The target is a DUF5666 domain-containing protein from Verrucomicrobiota.

Target sequence: MKRSFITSLILAATTSLLLAHGGVELGPNKGRIVEFSKNETMHGEVTVKGDKFHIALLDKDMKPVAVEAQSLVALTGDRDKPTKLTVEKDAKGFILPVIKSGDMLILQYKNSPDAKAIVARLEYDTSTCEKCSKMEWLCECKSE

Starting minibinder sequence: QDPILMILKQSIQTLYEDEMEARRELAQSGDGERREELRMAIRATQREMQVLREYKEAHQRNNQ

Here is the predicted structure of the unmutated complex.
């Protein structure tokens, strides 16, 4: 009874954790955390460097994981026209173009070619949060 | 079909499976706090699926 159910529900509870934080958790490099596992054993940390997103892999202790067999597919766009982003990979992570503010980044992550995909999503809003002065996509303020 | 449509369909299917797992536990859970967590997770998963369905429908319109 606790086996597969609990693992899947732990992932769903992780979604609820994002809501409790106003939907944002930051990693050790102050990037946006996304979940790449159902049991918090793999995370992505999204940072912006120039005109590129960099997505590093982090383990359960938030330590860097080298990228080898893992893969990422990325889509972006508003509801009028989704487009596929070109994703480059090196040992330090995934690199893809920064998207338009207000658009969605939709990620399909696999731990290996045969692994089941994990869906992650973030809304890229670069407007300034009035409470903390960070951009909204990085704002940890609790929503009331 | 095309790669964008395939990615969206696969992502929606993954979320559907996550919802079904949560609903199976909800049907068997008696703990009120856990039941509410499951209901919230189900609602969140359904919202995620709806967003992806809208992207899928927009993509299909643009390729018709």
């Amino acid at each position: 009874m606790k086996r597969s159910f609990i693992t899947s529900l732990i992932l769903a509870a992780t979604t609820s954790l994002l809501l409790a934080h106003g939907g944002v958790e930051l990693g050790p490099n102050k990037g946006r955390i996304v979940e790449f596992s159902k049991n918090e054993t793999m995370h992505g940390e999204v940072t912006v460097k120039g005109d590129k997103f960099h997505i590093a892999l982090l383990d359960k202790d938030m330590k860097p994981v080298a990228v080898e067999a893992q893969s990422l597919v990325a889509l972006t766009g508003d509801r009028d026209k989704p487009t596929k982003l070109t994703v480059e990979k090196d040992a330090k992570g995934f690199i893809l173009p920064v998207i338009k503010s207000g658009d969605m980044l939709i990620l399909q992550y696999k731990n290996s070619p045969d692994a089941k995909a994990i869906v992650a999503r973030l809304e890229y809003d670069t407007s300034t949060c009035e409470k903390c002065s960070k951009m909204e996509w990085l704002c940890e303020c609790k929503s009331e | 079909q095309d790669p964008i449509l395939m990615i969206l369909k696969q992502s929606i299917q993954t979320l559907y499976e996550d919802e079904m797992e949560a609903r199976r536990e909800l049907a068997q859970s008696g703990d009120g706090e856990r039941r509410e967590e499951l209901r919230m997770a189900i609602r969140a998963t359904q919202r995620e699926m709806q967003v992806l369905r809208e992207y899928k429908e927009a993509h299909q319109r643009n390729n018709q």

All structures and binding changes here were computed rather than measured, and reflect how a structure prediction model judged each variant's interface.

## Step 1: Positions 17 and 21

Mutating the binder's glutamates 17 and 21 to aspartate was predicted to be harmless. On the first helix, the shorter Asp17 kept the salt bridge to target Lys116, and Asp21 gained one to target Lys38. The binder shifted and its Gln10 lost a hydrogen bond to target Gln108, possibly offsetting the gain. The starting design remained the parent, which only an improved variant would replace.

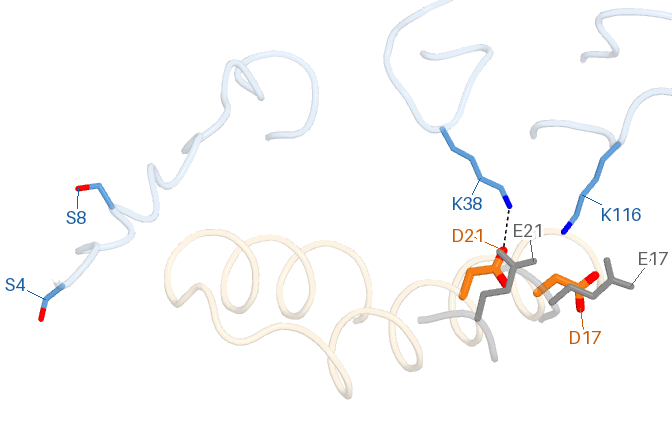
Glutamates 17 and 21 to aspartate near target Lys38 and Lys116, with old side chains gray, new ones orange and target residues blue. Dashes in these pictures mark polar contacts in a single prediction; the text follows the consensus of the predictions, so the two can differ.

## Step 2: Position 54

Glutamate 54 to aspartate, in the second helix, left predicted binding about the same. The shorter acid lost its salt bridge to target Arg79, while in the shifted complex binder Glu21 paired with target Lys38, perhaps compensating.

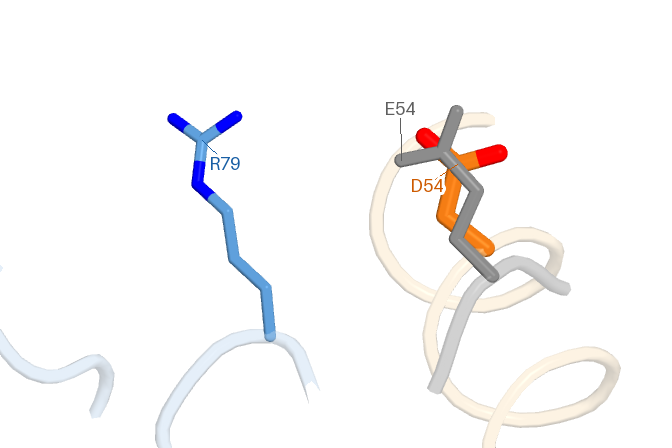
Glutamate 54 to aspartate, with target Arg79.

## Step 3: Positions 21 and 34

Glutamate 21 to valine and arginine 34 to asparagine were together predicted to be harmless. Neither position engaged the target consistently before or after, which probably explains why both charges were dispensable.

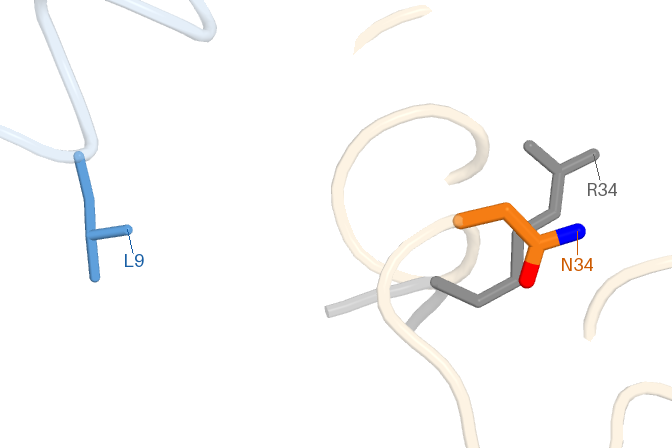
Arginine 34 to asparagine, with target Leu9.

## Step 4: Positions 7 and 24

With isoleucine 7 to valine and arginine 24 to histidine, the design was predicted to bind much like the parent. Val7 still lay against target Val73 and Leu75, trading Lys84 for Gln108, so a smaller hydrophobic group apparently sufficed on these strands. Position 24 stayed out of the interface.

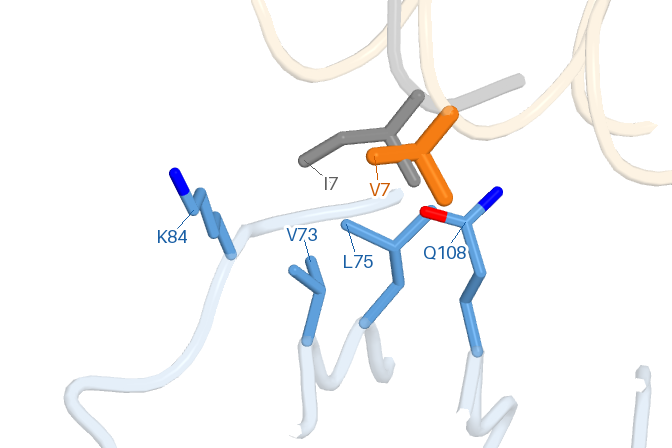
Isoleucine 7 to valine among target Val73, Leu75, Lys84 and Gln108.

## Step 5: Positions 7 and 48

Combining isoleucine 7 to glutamate with glutamate 48 to proline was predicted to be harmful. In the parent, Ile7 covered target Val73 and Leu75, and Glu48 formed a salt bridge with target Arg121. The variant could not be placed reliably. A charge on a hydrophobic patch, a lost ion pair or a proline within a helix could each have been responsible.

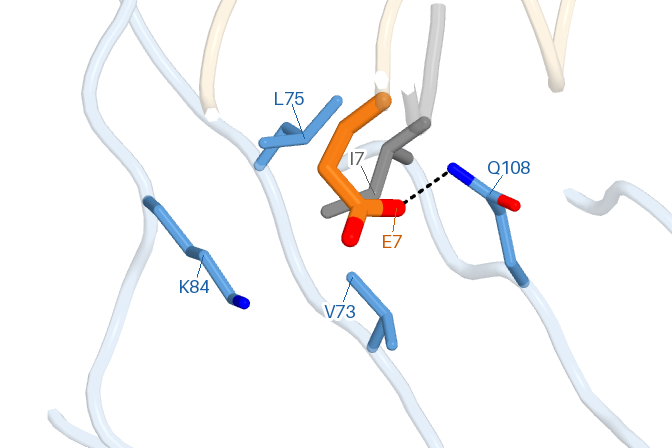
Isoleucine 7 to glutamate, with target Val73, Leu75, Lys84 and Gln108.

## Step 6: Positions 3 and 58

Proline 3 to aspartate, paired with alanine 58 to lysine, was predicted to be harmless. Asp3 formed a salt bridge with target Lys84, and Lys58 lay along target Arg79 and Asp80, hydrogen bonding to the Arg79 backbone. However, the binder moved and its Glu54 lost the bridge to Arg79, so gains and losses may have canceled.

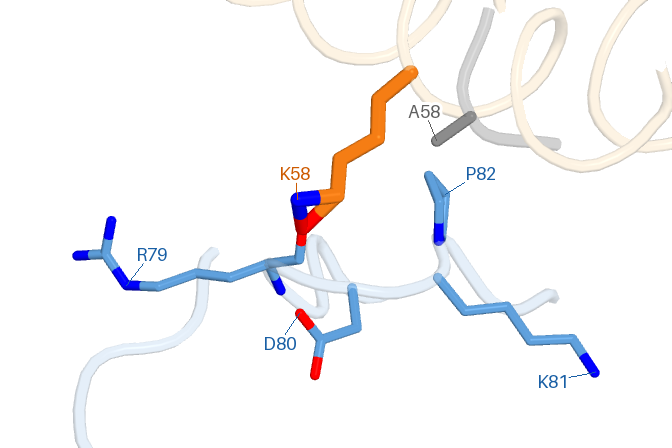
Alanine 58 to lysine beside target Arg79, Asp80, Lys81 and Pro82.

## Step 7: Position 38

Leucine 38 to valine made no appreciable difference to predicted binding. Neither side chain had a lasting contact with the target. Binder Gln10 again lost its hydrogen bond to target Gln108, suggesting that this bond contributed little.

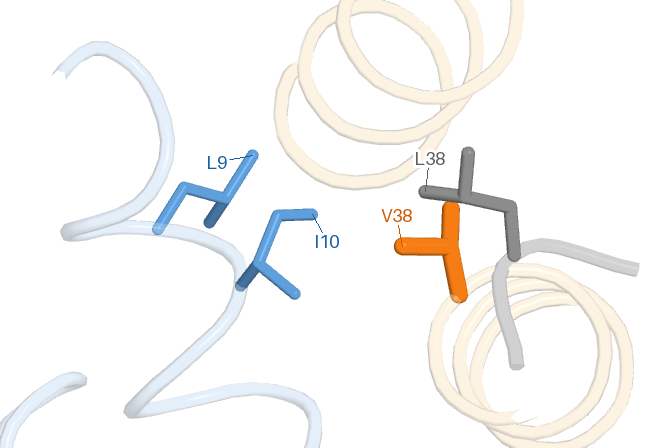
Leucine 38 to valine, with target Leu9 and Ile10.

## Step 8: Position 55

The mutation of tyrosine 55 to aspartate gave a variant predicted to bind worse. Tyr55 had rested against the target's loop residues Gly77, Asp78, Arg79 and Pro82 and strand residues Met104 and Ile106, with a hydrogen bond to the Gly77 backbone. No dependable arrangement emerged for the variant, but a small acid would presumably fill this partly hydrophobic site poorly.

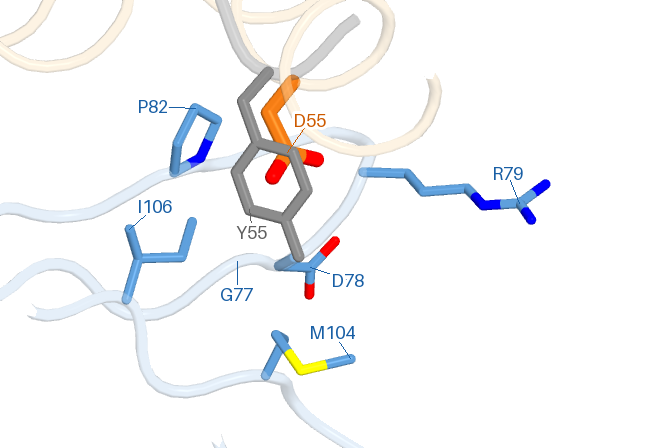
Tyrosine 55 to aspartate, with target Gly77, Pro82, Met104 and Ile106.

## Step 9: Positions 51 and 55

Valine 51 to isoleucine and tyrosine 55 to phenylalanine were jointly predicted to be helpful. The larger Ile51 kept contact with target Arg121 and reached Met104. Phe55 gave up the hydrogen bond to target Gly77 but stayed against Pro82, Met104 and Ile106 as the binder shifted. The ring therefore seemed more important than the hydroxyl, although neither mutation could be credited alone. This variant became the parent.

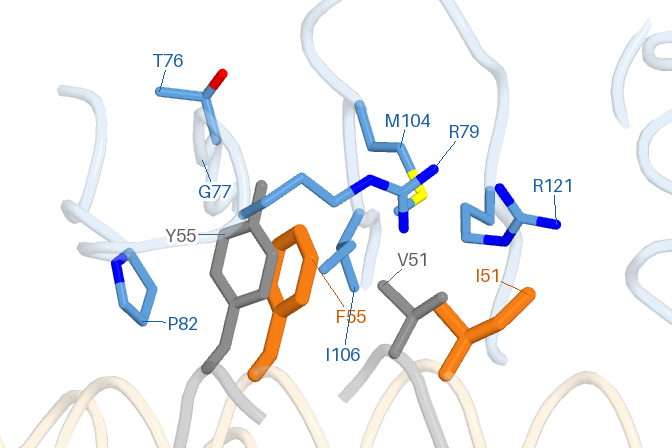
Valine 51 to isoleucine and tyrosine 55 to phenylalanine, with target Gly77, Pro82, Met104, Ile106 and Arg121.

## Step 10: Position 14

Changing threonine 14 to leucine produced a design predicted to bind better. In the parent, Thr14 touched only target Val119, whereas Leu14 also reached Lys116 and Ala117. The longer, nonpolar side chain probably buried more of the surface where this loop meets the strand. Leu14 was carried forward.

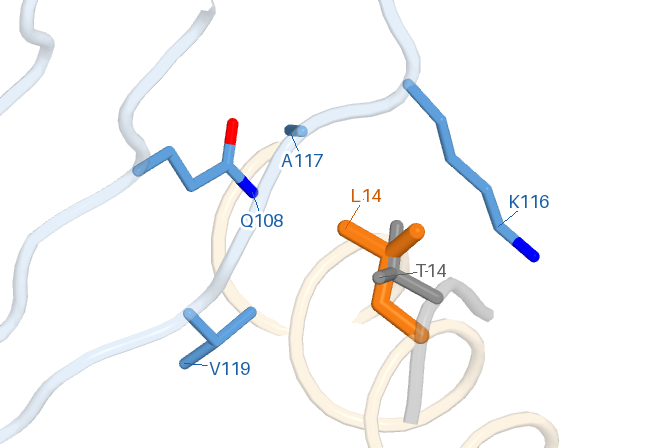
Threonine 14 to leucine near target Lys116, Ala117 and Val119.

## Step 11: Positions 33 and 58

Glutamate 33 to arginine, together with alanine 58 to glycine, was predicted to be helpful. Arg33 only grazed target Leu11, as Gly58 did target Arg79 and Asp80. The clearer gains lay elsewhere: binder Met40 met target Leu18, binder Glu54 settled against target Arg79, and binder Arg61 formed a salt bridge with target Asp80. Glycine usually destabilizes a helix, but here it may have let the target loop approach. Both mutations entered the parent, their separate effects unresolved.

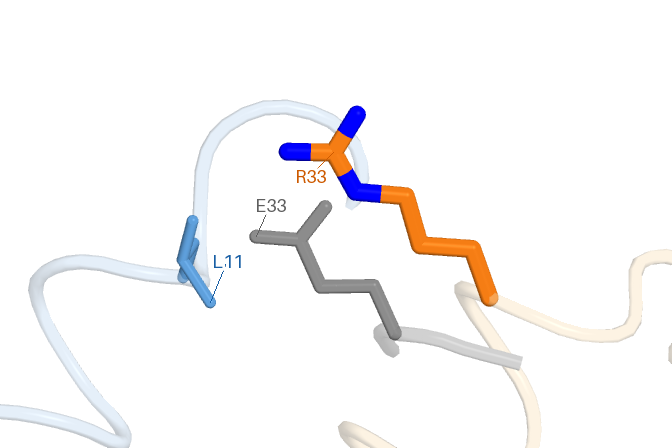
Glutamate 33 to arginine, with target Leu11.

## Step 12: Position 58

Glycine 58 to serine was predicted to be harmful. Although Ser58 made a hydrogen bond to the backbone of target Arg79, binder Glu54 lost both its packing and its salt bridge with that residue, and binder Met40 left target Leu18. Even a small side chain may have disturbed the fit against the loop, and the parent kept Gly58.

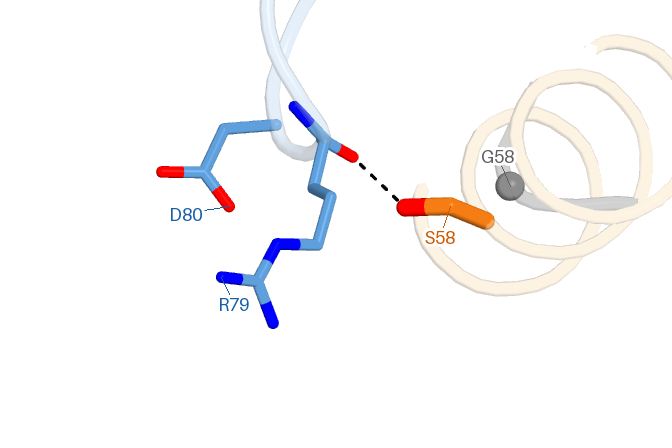
Glycine 58 to serine beside target Arg79 and Asp80.

## Step 13: Positions 14 and 33

A variant carrying leucine 14 to isoleucine and arginine 33 to alanine was predicted to bind about as well as the parent. Ile14 lost target Lys116 but preserved the hydrophobic contact with Ala117 and Val119. Ala33 made no stable contact, and its tolerance hinted that Gly58 had mattered more than Arg33 in step 11. Neither mutation was retained.

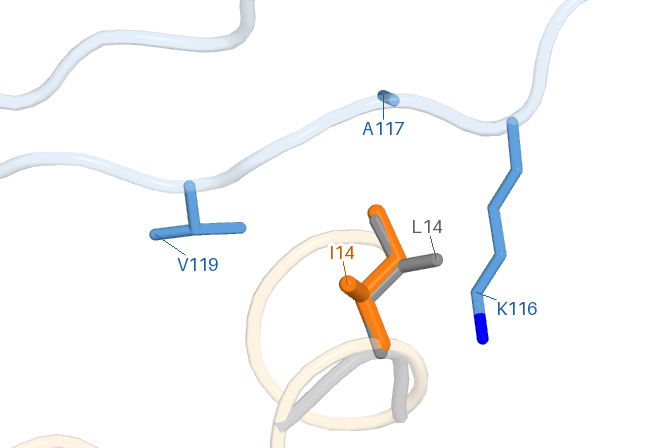
Leucine 14 to isoleucine near target Lys116, Ala117 and Val119.

## Step 14: Positions 7 and 51

With isoleucine 7 to asparagine and isoleucine 51 to methionine, the design was predicted to bind far worse. Asn7 held on to target Gln108 but no longer covered Val73, Leu75 or Lys84, while Met51 still lay against target Arg121. Lost hydrophobic packing at position 7 was the likelier cause, consistent with steps 4 and 5, though Met51 may have contributed.

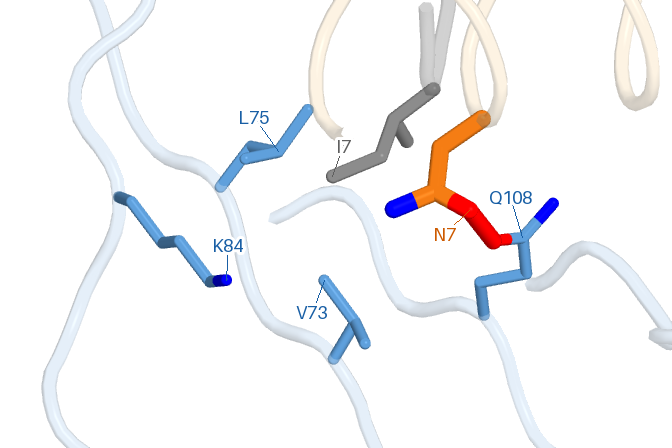
Isoleucine 7 to asparagine, with target Val73, Leu75, Lys84 and Gln108.

## Step 15: Position 8

Leucine 8 to methionine was predicted to be very harmful. Leu8 had sat against target Leu75, but Met8 met Pro82 instead. The binder shifted, losing the packing of its Met40 and Glu54 against target Leu18 and Arg79, respectively. Since both side chains are hydrophobic, the site apparently depended on leucine's branched shape.

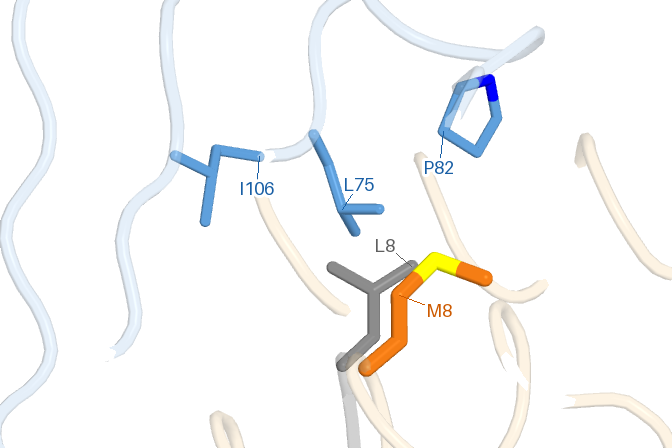
Leucine 8 to methionine among target Leu75, Pro82 and Ile106.

## Step 16: Positions 4 and 34

Isoleucine 4 to leucine plus arginine 34 to proline yielded a variant predicted to bind much worse. In the altered complex, Leu4 kept target Pro82 and Thr83 but lost Leu75. Pro34 did not engage the target, yet proline lacks the amide hydrogen that a helix uses and may have distorted the second helix. Either mutation could account for the result.

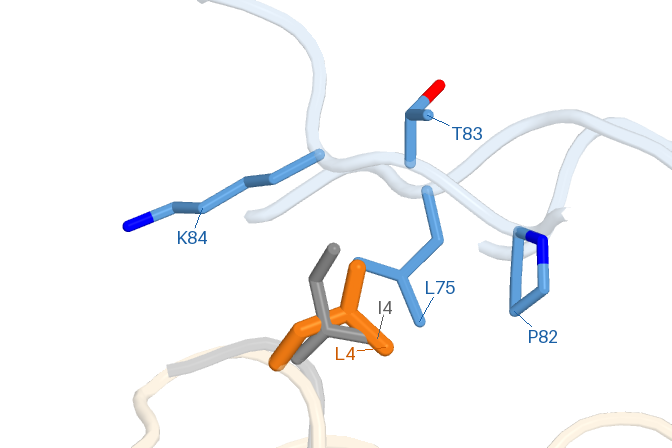
Isoleucine 4 to leucine, with target Leu75, Pro82, Thr83 and Lys84.

## Step 17: Position 18

Aspartate 18 to tyrosine was predicted to be harmless. The salt bridge to target Lys38 gave way to ring packing against target Thr14, Thr15 and Lys38 and a hydrogen bond to the Ser16 backbone. The binder also shifted, parting its Met40 from target Leu18. The exchange seemed roughly even, and the parent was unchanged.

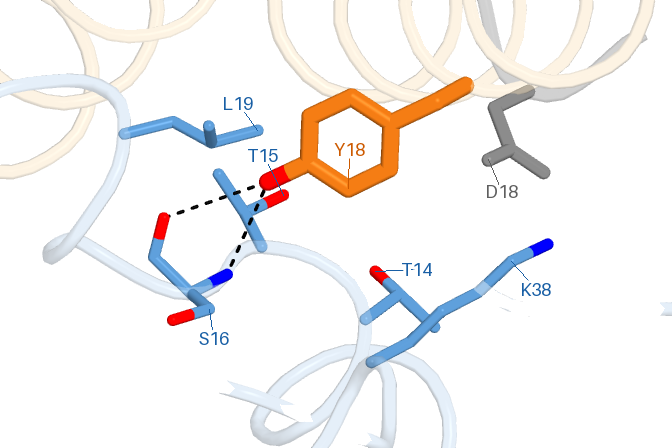
Aspartate 18 to tyrosine near target Thr14, Thr15, Ser16 and Lys38.

## Step 18: Positions 21 and 58

Together, glutamate 21 to serine and glycine 58 to serine were predicted to be harmful. Ser21 lost the parent's salt bridge to target Lys38. Ser58 found no steady partner, binder Glu54 lost its packing against target Arg79, and binder Arg61 its bridge to target Asp80. Given step 12, Ser58 alone could explain the decline.

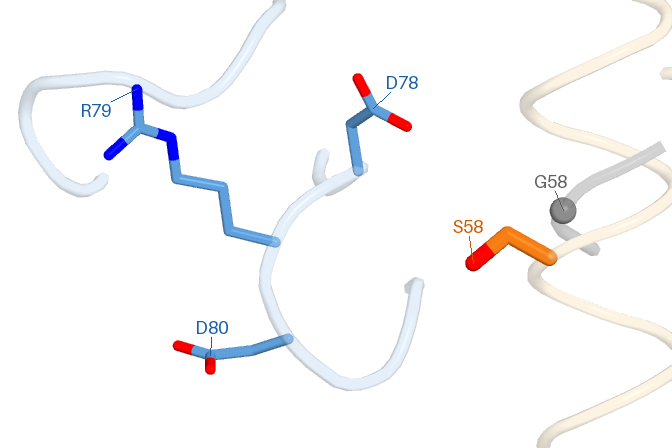
Glycine 58 to serine, with target Asp78, Arg79 and Asp80.

## Step 19: Position 25

After mutation of glutamate 25 to histidine, predicted binding was essentially unchanged. His25 reached target Ile10, where glutamate had made no lasting contact, while binder Met40 lost target Leu18. These contacts were perhaps minor or similar in value, and the mutation was not kept.

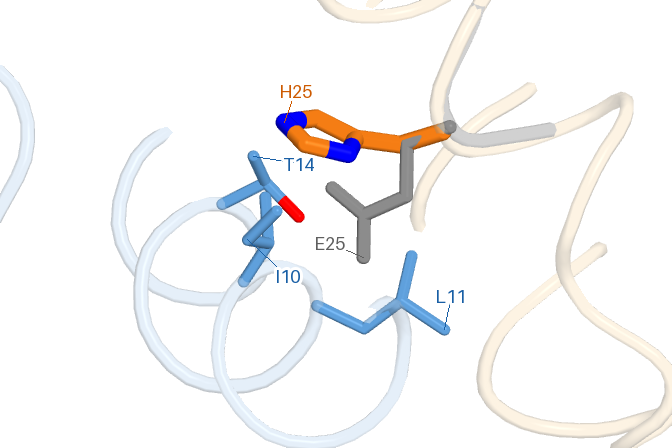
Glutamate 25 to histidine near target Ile10, Leu11 and Thr14, with the old binder superimposed on the new pose.

## The resulting design

The best design was the parent established in step 11, which was predicted to bind far better than the start and had a confidently modelled interface. It differed from the start in carrying Leu14, Arg33, Ile51, Phe55 and Gly58.

Final sequence: QDPILMILKQSIQLLYEDEMEARRELAQSGDGRRREELRMAIRATQREMQILREFKEGHQRNNQ

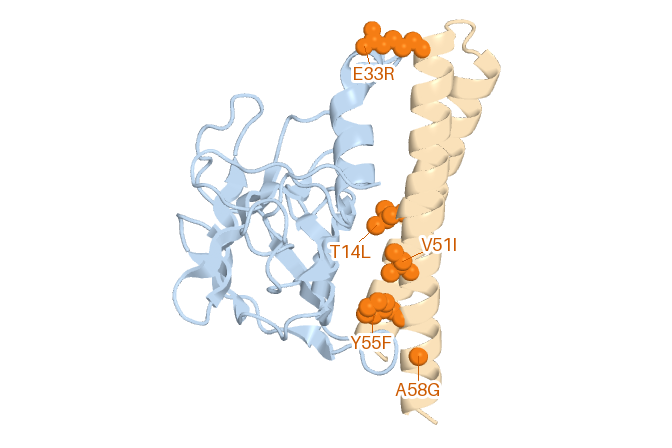
The whole final complex, with the target pale blue, the binder pale orange and side chains that differ from the start as orange spheres.

On the binder's first helix, the predictions favored branched hydrophobic side chains: Ile4, Ile7 and Leu8 around target Leu75, and leucine or isoleucine at position 14 against target Ala117 and Val119. Valine also served at position 7. On the second helix, they favored an aromatic ring at position 55 between target Pro82, Met104 and Ile106, best as Phe55 together with Ile51, and glycine at position 58 beside the target loop. Around this core, binder Glu17, Asp18, Glu21, Glu48 and Glu54 met the target's lysines and arginines, and binder Arg61 met target Asp80, although several salt bridges could be traded with little predicted effect.

The predictions argued against methionine at binder position 8, aspartate at 55 and serine at 58. Polar residues at position 7 and prolines within the second helix also looked unfavorable, though these appeared only in paired mutations. Overall, they favored preserving the shape of the hydrophobic contacts over adding hydrogen bonds or ion pairs.